The target is the killer suppression protein HigA from Enterobacterales.

Target sequence: MHNANENLGEKLASKLRARLSDITVADNILALPVGSPEVCFEEGEECITITLLGDKKMGFVCGNTIQPKNQDNTIDWSQVSRIRLVFIGDVK

Starting nanobody, numbered sequentially along the chain: QLQLVESGGGLVQAGGSMRLSCAASGSITLEVGGWHRQAPGKQRELVAAIVGDDTYYDDSVKGRFTISRDNTKNTVYLQMNSLKVEDTAVYYCARRLDVFDFTYYWGQGTQVTVSS

A model of the two together, with the target as the first chain:
């Protein structure tokens, strides 16, 4: 039981490194083969999340000066050339 | 403007070794380094990448190739050992500002030819 809590911290760190490695070799944030990229809206700001472990996610916002947009005014994440990490943690 | 200068290619016999270099001009540090290759008739594919101390290798080159960098020279290296004829390709340096910037800066390409 004790080791499960210690292992959770190590597992989370390992997943974070793996996701950063995946991002390092990806063409855009939607191209990740893992992490289930999902568009979200947090406090009125469009973001995209990448799953780390269980409920823990990385959340990113578009970092482009001029945000690429779909016709419905949402972000076209396939054309985003810069992301900004804004949280690591549980998603509500 | 930012330019990447590749060096080190050429002809080598199978089983041999070769080292490629990719120096970036200017004062901007490029945190992500990498090498892609394109064999005749094939799509360009990622060979190796490095960010910080973390490295990635395509399965076809693991154990034979080593990517490294020297930040004081703003240079990324690819040491290629135990070369096979299948490694013949044009090798392109690919660099990015950091892991969260998907804009790639590409080198001019360096021919590597492995003869049997």
């Amino acid at each position: 039981m004790h080791n499960a809590n210690e292992n959770l911290g190590e597992k989370l760190a390992s997943k974070l490194r793996a996701r950063l490695s995946d991002i390092t070799v990806a063409d855009n944030i939607l191209a990740l083969p893992v992490g289930s990229p999902e568009v979200c809206f947090e406090e009125g700001e469009e973001c995209i999340t990448i799953t780390l472990l269980g409920d823990k996610k990385m959340g990113f916002v578009c970092g482009n000066t001029i945000q690429p947009k779909n016709q419905d005014n949402t972000i076209d994440w396939s054309q985003v050339s810069r992301i900004r990490l804004v949280f690591i943690g549980d998603v509500k | 403007q930012l330019q990447l200068v590749e060096s080190g290619g050429g002809l080598v016999q199978a089983g041999g070794s070769m080292r490629l270099s990719c120096a970036a001009s200017g004062s901007i540090t490029l945190e992500v380094g990498g090498w892609h290759r394109q064999a005749p008739g094939k799509q360009r594919e990622l060979v190796a990448a490095i960010v910080g101390d973390d490295t990635y290798y395509d399965d076809s080159v693991k154990g034979r190739f080593t990517i490294s960098r020297d930040n004081t020279k703003n240079t990324v290296y690819l040491q290629m050992n135990s070369l096979k004829v299948e490694d013949t390709a044009v090798y392109y340096c690919a660099r990015r500002l950091d892991v969260f910037d998907f804009t790639y800066y590409w080198g001019q390409g360096t021919q590597v030819t492995v003869s049997s």

All structures and binding effects described here are computed rather than measured.

What happens when the binder's CDR3 loop changes aspartate 98 to glutamate and phenylalanine 102 to leucine? Asp98 forms a salt bridge with the target's Arg82. Phe102 nestles among target residues Ile23, Ala26, Asp27, Asn28, Ile29, Ser81 and Ile83, and its backbone hydrogen-bonds to that of Ser81.

Prediction: Binding is greatly reduced, and the starting design remains the running best. The variant has no reliable placement, so its contacts are unknown. Leucine may fill the ring's space poorly, or the longer glutamate may misplace its charge.

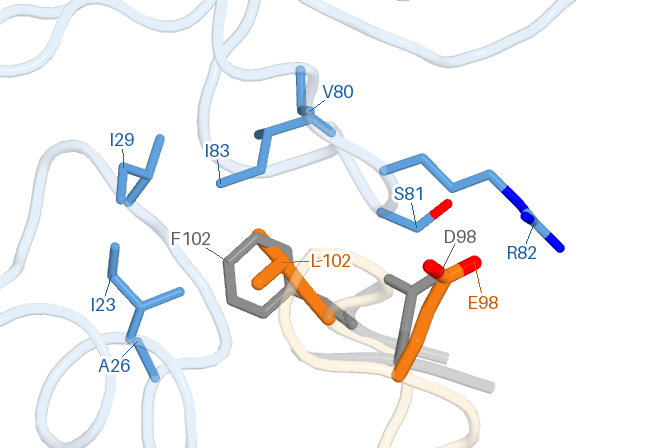
Phenylalanine 102 to leucine and aspartate 98 to glutamate near target Ile23, Ile29 and Arg82, with old side chains gray, new ones orange and target residues blue. These views use one predicted model apiece and draw its polar contacts as dashes; the discussion ignores those that don't recur across predictions.

How does the binder respond to changing tyrosine 104 to asparagine? This CDR3 tyrosine only grazes the target from Thr24 through Asp27.

Prediction: Binding is essentially unchanged, and the running best stays. Asn104 makes no lasting contact with the target, which suggests that the ring's glancing touch contributes little.

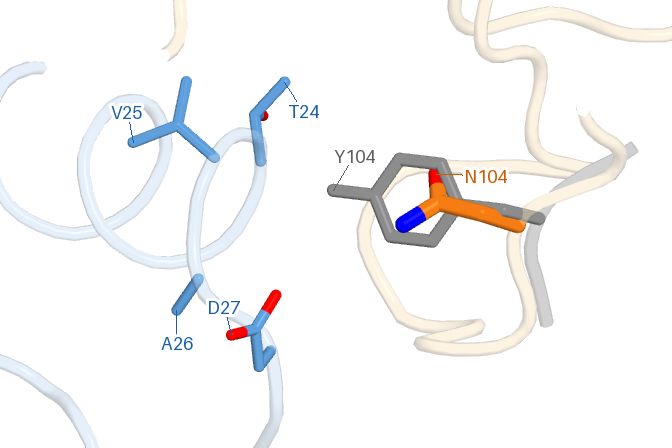
Tyrosine 104 to asparagine beside target Thr24, Val25, Ala26 and Asp27.

What follows from changing arginine 96 to tyrosine and phenylalanine 102 to histidine in CDR3? Arg96 lies against the target's Thr24 and hydrogen-bonds to the backbone of Ile23 and Thr24, while Phe102 occupies the pocket between target Ile23, Ile29 and Ile83.

Prediction: The pair is computed to be highly unfavorable and is dropped. No dependable complex emerges. Tyrosine probably cannot reproduce arginine's hydrogen bonds, and histidine is rather polar for an isoleucine-lined pocket, so either could be responsible.

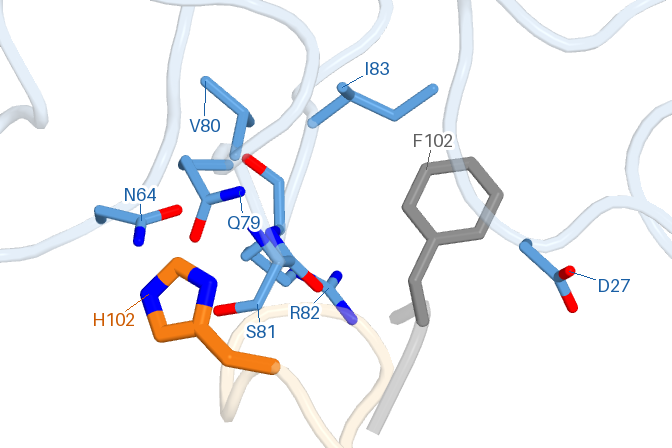
Phenylalanine 102 to histidine, overlaid on the earlier design's pose, with target Asp27, Ser81 and Ile83.

What if CDR3 changes phenylalanine 100 to leucine and aspartate 101 to asparagine? Phe100 rests against the target's Leu20, Phe60, Ile83 and Leu85, sharing a backbone hydrogen bond with Ile83. Asp101 lies against target Arg82 and forms a salt bridge with it.

Prediction: This variant is expected to be a much weaker binder and is set aside. Its position on the target is uncertain. Less hydrophobic bulk and a lost negative charge are both plausible causes, and the trial cannot separate them.

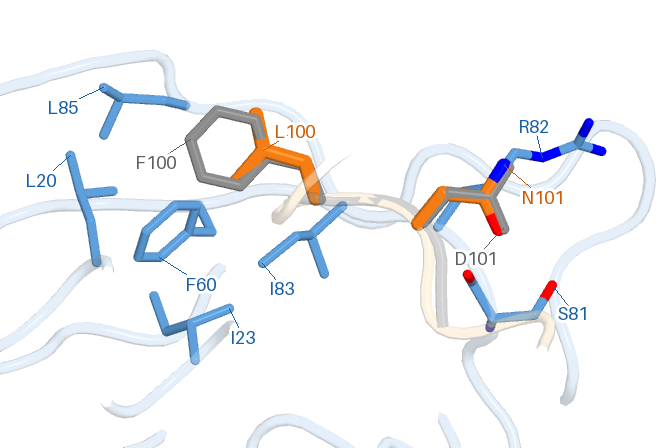
Phenylalanine 100 to leucine and aspartate 101 to asparagine, with target Leu20, Phe60, Arg82 and Leu85.

How does the design fare with aspartate 98 to glutamine and phenylalanine 102 to serine? In the running best, Asp98 pairs with the target's Arg82, and Phe102 spans from the target's Ala26 loop to Ser81 and Ile83.

Prediction: Binding is sharply reduced, so neither substitution is kept. There is no trustworthy arrangement from which to read contacts. Small, polar serine would presumably leave the ring's pocket mostly empty, while glutamine gives up the charge facing target Arg82.

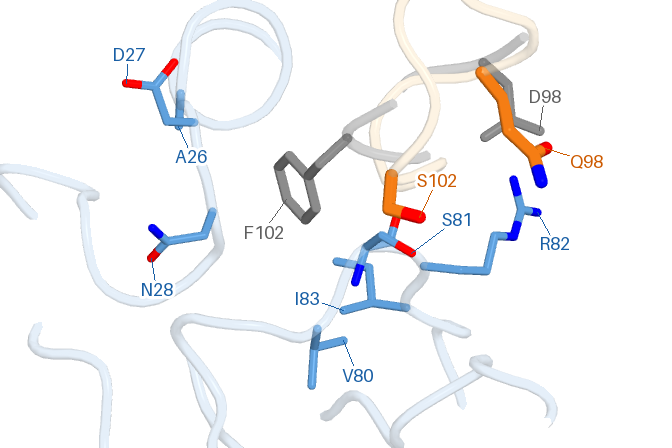
Phenylalanine 102 to serine and aspartate 98 to glutamine, overlaid on the earlier pose, with target Ala26, Ser81 and Arg82.

What comes of changing valine 99 to tyrosine along with phenylalanine 102 to histidine? The binder's Val99, in CDR3, leans on Ile23 and Thr24 of the target helix, and Phe102 meets the same Ile23 within its pocket.

Prediction: The combination is computed to be strongly unfavorable, leaving the running best in place. The variant finds no convincing fit. Tyrosine might crowd the helix, and histidine might be a poor match for the pocket's nonpolar walls.

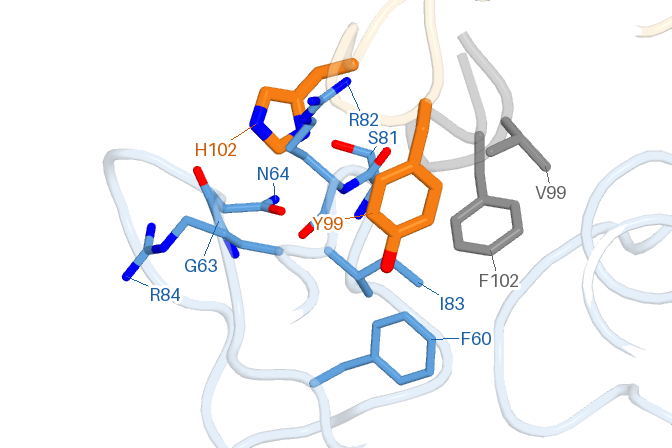
Phenylalanine 102 to histidine and valine 99 to tyrosine, overlaid on the earlier pose, with target Phe60, Arg82 and Ile83.

What is the effect of phenylalanine 102 to alanine together with tyrosine 104 to phenylalanine? The first of these CDR3 rings sits among the target's Ile23, Ile29 and Ile83, and the second skims target Thr24 through Asp27.

Prediction: A far weaker binder is expected, and the pair is discarded. Its contacts cannot be assigned reliably. Since binder position 104 already tolerates asparagine, shrinking Phe102 to a methyl side chain is the likelier cause, though that substitution is not tested alone.

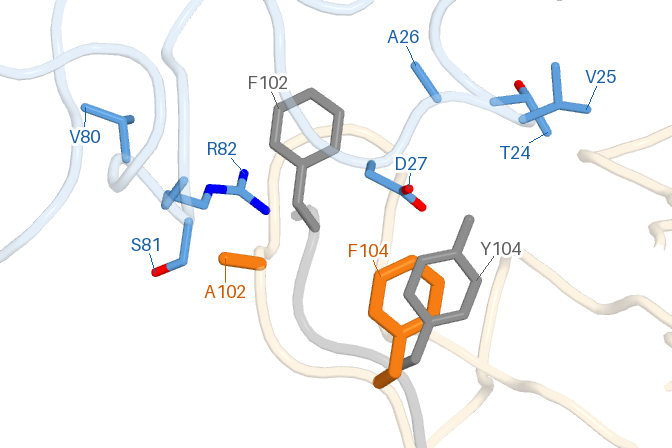
Phenylalanine 102 to alanine and tyrosine 104 to phenylalanine, overlaid on the earlier pose, with target Thr24, Asp27 and Ser81.

What does phenylalanine 100 to aspartate do on its own? The binder's Phe100 covers the patch where the target's helical Leu20 meets strand residues Phe60, Ile83 and Leu85.

Prediction: Binding is severely reduced, and Phe100 stays. No credible bound structure results. The likely reason is that the substitution removes a broad nonpolar surface and offers a charge instead, which is costly to strip of water among hydrophobic side chains.

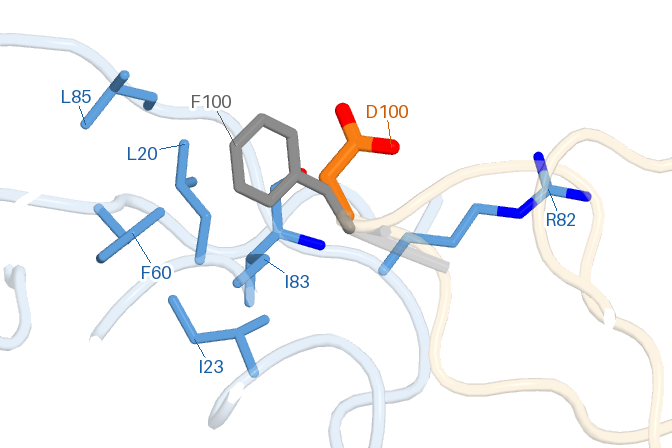
Phenylalanine 100 to aspartate amid target Leu20, Phe60, Ile83 and Leu85.

What does tyrosine 104 to arginine do on its own? The binder's Tyr104 lightly brushes the target's Thr24, Val25, Ala26 and Asp27, where the helix gives way to a loop.

Prediction: The variant is expected to be a stronger binder and becomes the running best. Arg104 forms a salt bridge with target Asp27. Its long, positively charged side chain apparently makes use of an acidic neighbor that neither tyrosine nor asparagine engages firmly.

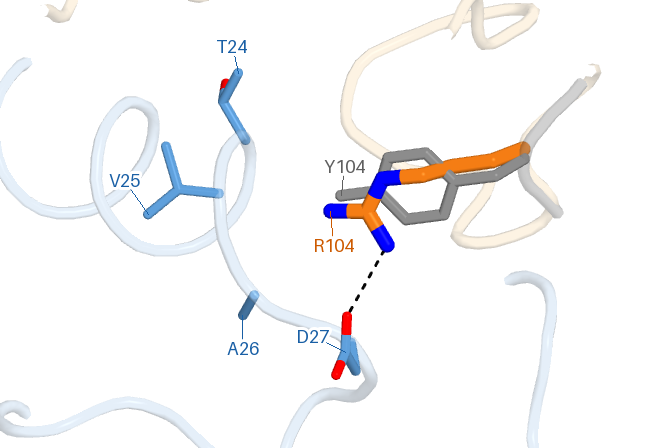
Tyrosine 104 to arginine beside target Thr24, Val25, Ala26 and Asp27.

What if CDR3 changes leucine 97 to alanine and aspartate 98 to serine? Leu97 has only a marginal contact with the target's Arg82, whereas Asp98 forms a salt bridge with it.

Prediction: Binding is about the same, and the pair is not carried forward. Neither new residue holds a contact with the target, while the binder's Phe100 gains one with target Ile23. The lost salt bridge seems dispensable, perhaps because binder Asp101 also pairs with Arg82.

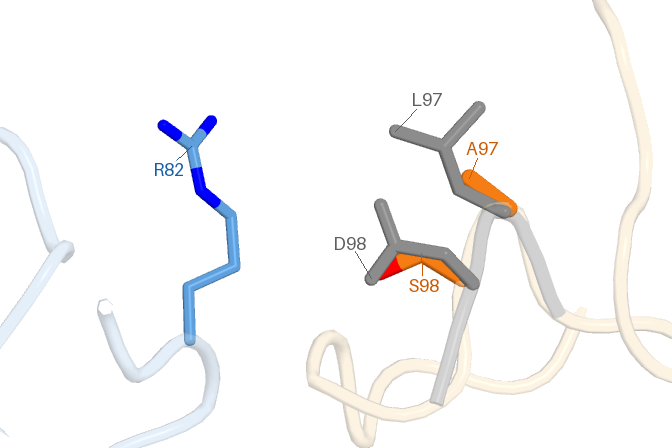
Aspartate 98 to serine and leucine 97 to alanine near target Arg82.

How do aspartate 101 to tryptophan and arginine 104 to leucine affect the binder? Both CDR3 residues form salt bridges, Asp101 with the target's Arg82 and Arg104 with its Asp27.

Prediction: Together they are computed to be very unfavorable, so the running best stands. The binding geometry is unresolved. Both charge pairs are removed, but position 104 accepts uncharged residues in earlier designs, which hints that bulky tryptophan in place of Asp101 is the greater problem.

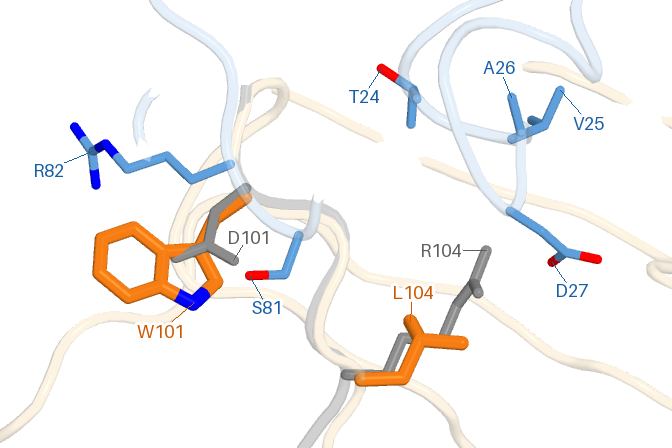
Aspartate 101 to tryptophan and arginine 104 to leucine, with target Asp27, Ser81 and Arg82.

What happens in CDR2 on changing aspartate 54 to glutamate? The binder's Asp54 has no persistent contact with the target.

Prediction: The substitution is computed to be roughly neutral and is not retained. The longer Glu54 just reaches target Arg17, probably too tenuously to matter.

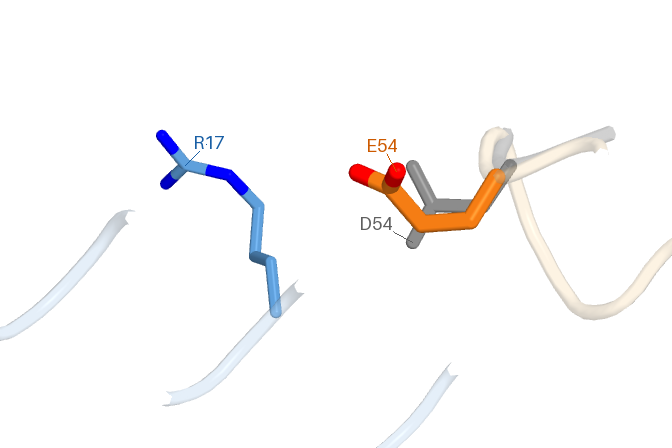
Aspartate 54 to glutamate near target Arg17.

How does phenylalanine 102 to leucine fare as a single substitution? The binder's ring lies among target Ile23, Ile29, Ser81, Ile83 and the loop from Ala26 to Asn28.

Prediction: Binding is greatly reduced, and Phe102 is retained. The variant cannot be placed with any certainty. Because leucine is also hydrophobic, the pocket appears to need the size or flat shape of the ring. This substitution could by itself account for the first trial's result.

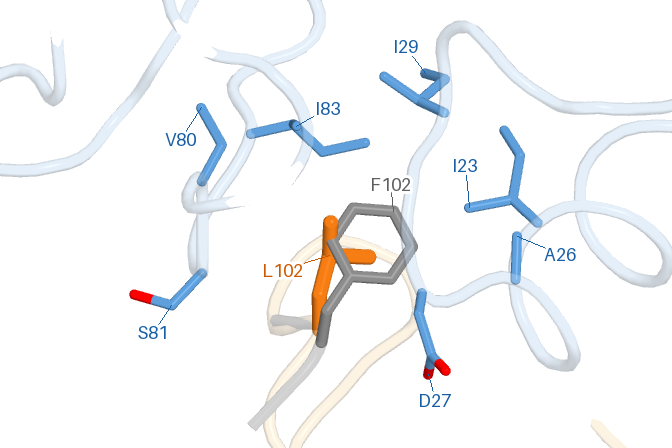
Phenylalanine 102 to leucine among target Ile23, Ala26, Ile29 and Ile83.

What follows from changing glycine 52 to serine and tyrosine 56 to glutamine in CDR2? Gly52 makes no regular contact with the target, and Tyr56 rests on the target's Val25.

Prediction: Binding is improved, and both substitutions enter the running best. Gln56 lies against target Ser21 and hydrogen-bonds to its backbone, while binder Arg96 gains a hydrogen bond to the backbone of target Ala26. A flexible amide may suit this part of the helix. Ser52 has no stable target contact but might stiffen the loop, so the gain belongs to the pair.

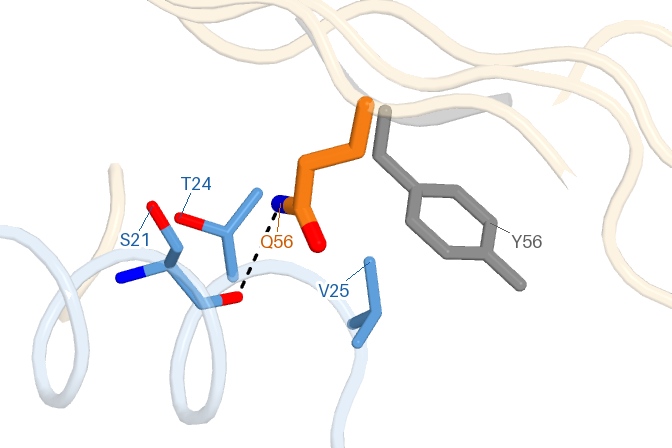
Tyrosine 56 to glutamine beside target Ser21, Thr24 and Val25.

What is the effect of threonine 29 to serine in CDR1? The binder's Thr29 has no consistent partner on the target.

Prediction: Binding is practically unchanged, and threonine stays. Ser29 also lacks a partner, so the missing methyl group presumably makes little difference to the interface.

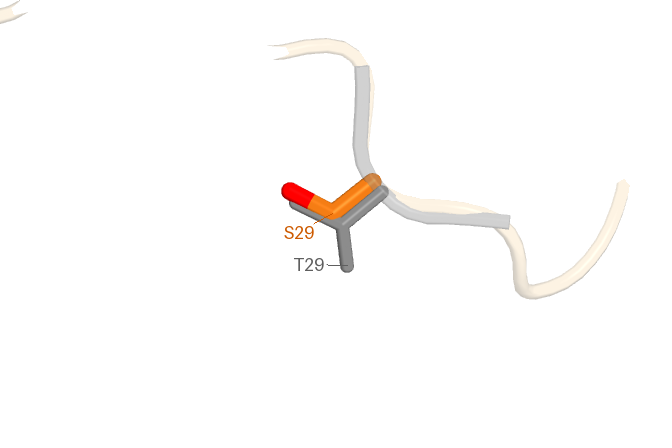
Threonine 29 to serine, with no target residue close enough to draw.

What does aspartate 54 to glutamate do now that CDR2 carries Ser52 and Gln56? The binder's Asp54 still has no lasting target contact.

Prediction: The variant is expected to bind about as well as the running best and is not adopted. Glu54 now forms a salt bridge with target Arg17. Binder Gln56 adds a hydrogen bond to target Ser21 and a contact with Val25, and binder Val99 meets target Leu20. These added contacts do not explain the flat outcome, although exposed salt bridges often yield little in competition with water.

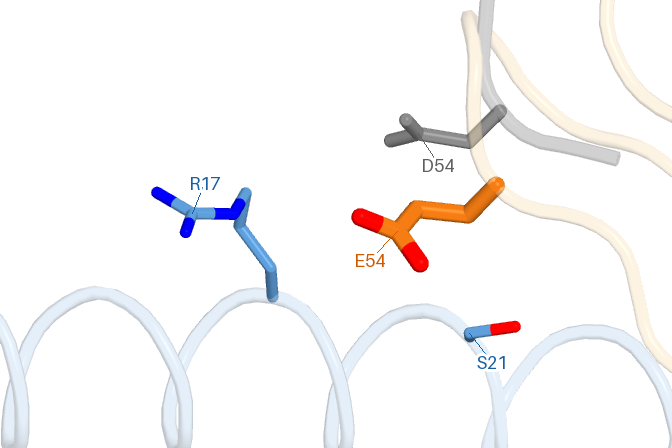
Aspartate 54 to glutamate near target Arg17 and Ser21.

What if CDR3 changes arginine 96 to glutamate? Arg96 sits against the target's Thr24 and hydrogen-bonds to the backbone of Ile23, Thr24 and Ala26.

Prediction: The charge reversal is computed to be highly unfavorable, and arginine remains. No well-defined complex is found. Backbone carbonyl oxygens near the end of a helix welcome hydrogen-bond donors and positive charge, so glutamate probably loses those bonds and is repelled as well.

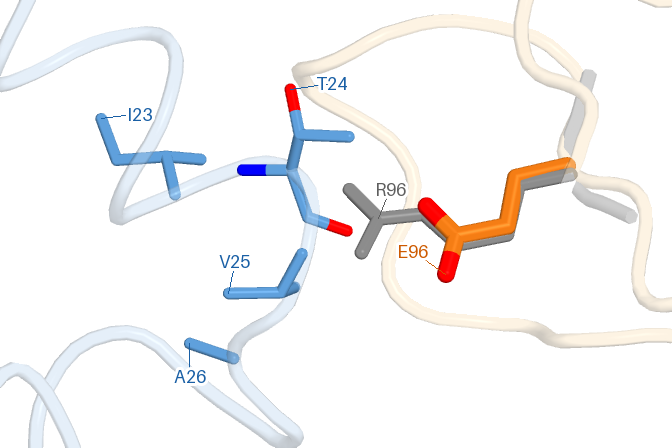
Arginine 96 to glutamate beside target Ile23, Thr24, Val25 and Ala26.

How does the binder fare with valine 51 to tyrosine in CDR2 and aspartate 98 to serine in CDR3? Val51 touches the target's Thr24, and Asp98 pairs with its Arg82.

Prediction: The pair is computed to be favorable and joins the running best. Tyr51 keeps the contact with target Thr24 and extends to Leu20, Ser98 has no firm target contact, and binder Asp54 gains a hydrogen bond to target Ser21. Broader coverage of the helix by the ring is a plausible reason, since Ser98 is neutral alongside Ala97, but neither substitution is tested alone.

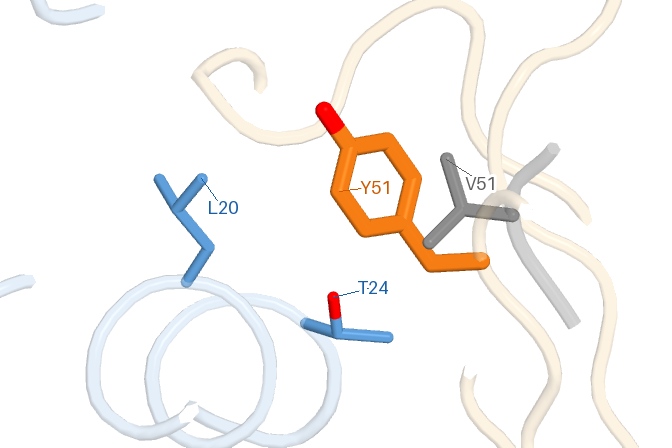
Valine 51 to tyrosine beside target Leu20 and Thr24.

What comes of changing arginine 96 to serine and phenylalanine 100 to glutamate in CDR3? Arg96 bonds to the target backbone at Ile23, Thr24 and Ala26, and Phe100 lies on target Leu20, Phe60, Ile83 and Leu85.

Prediction: This variant is expected to be a much weaker binder and is not kept. Its orientation on the target is undetermined. Serine is probably too short to replace arginine's hydrogen bonds, and glutamate, like aspartate before it, would bring charge into a hydrophobic patch.

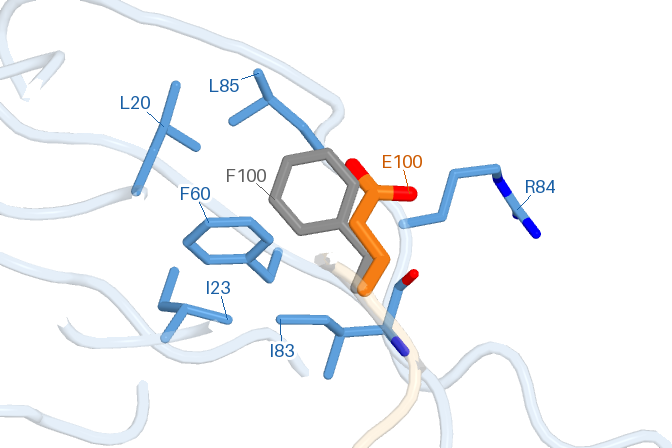
Phenylalanine 100 to glutamate, overlaid on the earlier pose, with target Leu20, Phe60, Ile83 and Leu85.

The best design overall combines valine 51 to tyrosine, glycine 52 to serine, tyrosine 56 to glutamine, aspartate 98 to serine and tyrosine 104 to arginine. Its predicted binding is greatly improved over the start, and its interface is modelled with confidence.

Final sequence: QLQLVESGGGLVQAGGSMRLSCAASGSITLEVGGWHRQAPGKQRELVAAIYSDDTQYDDSVKGRFTISRDNTKNTVYLQMNSLKVEDTAVYYCARRLSVFDFTRYWGQGTQVTVSS

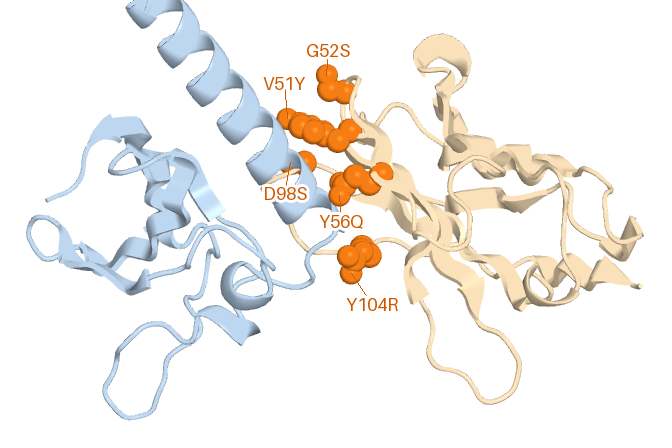
The whole final complex, with the target pale blue, the binder pale orange and side chains that differ from the start as orange spheres.

Against HigA, the predictions favor a CDR3 anchored by phenylalanines. Binder Phe100 covers the target's Leu20, Phe60, Ile83 and Leu85, and binder Phe102 fills the pocket by target Ile23 and Ile29, while their backbones hydrogen-bond to target Ile83 and Ser81, respectively. Around them, the favored binder residues are charged: Arg96 donates hydrogen bonds to the backbone at the end of the target helix, Arg104 pairs with target Asp27 and bonds to the backbone of Val25, and Asp101 pairs with target Arg82, although Asp101 is never changed alone.

In CDR2, the predictions favor an aromatic ring at position 51 over target Leu20 and Thr24, and an amide at position 56 beside target Ser21, each supported only as part of a pair of substitutions. Binder positions 29, 54, 97 and 98 tolerate at least some change, and extra contacts there need not improve predicted binding. The changes to avoid, on these predictions, are smaller or more polar side chains at binder positions 100 and 102, the loss of arginine at 96, and probably the loss of the negative charge at 101.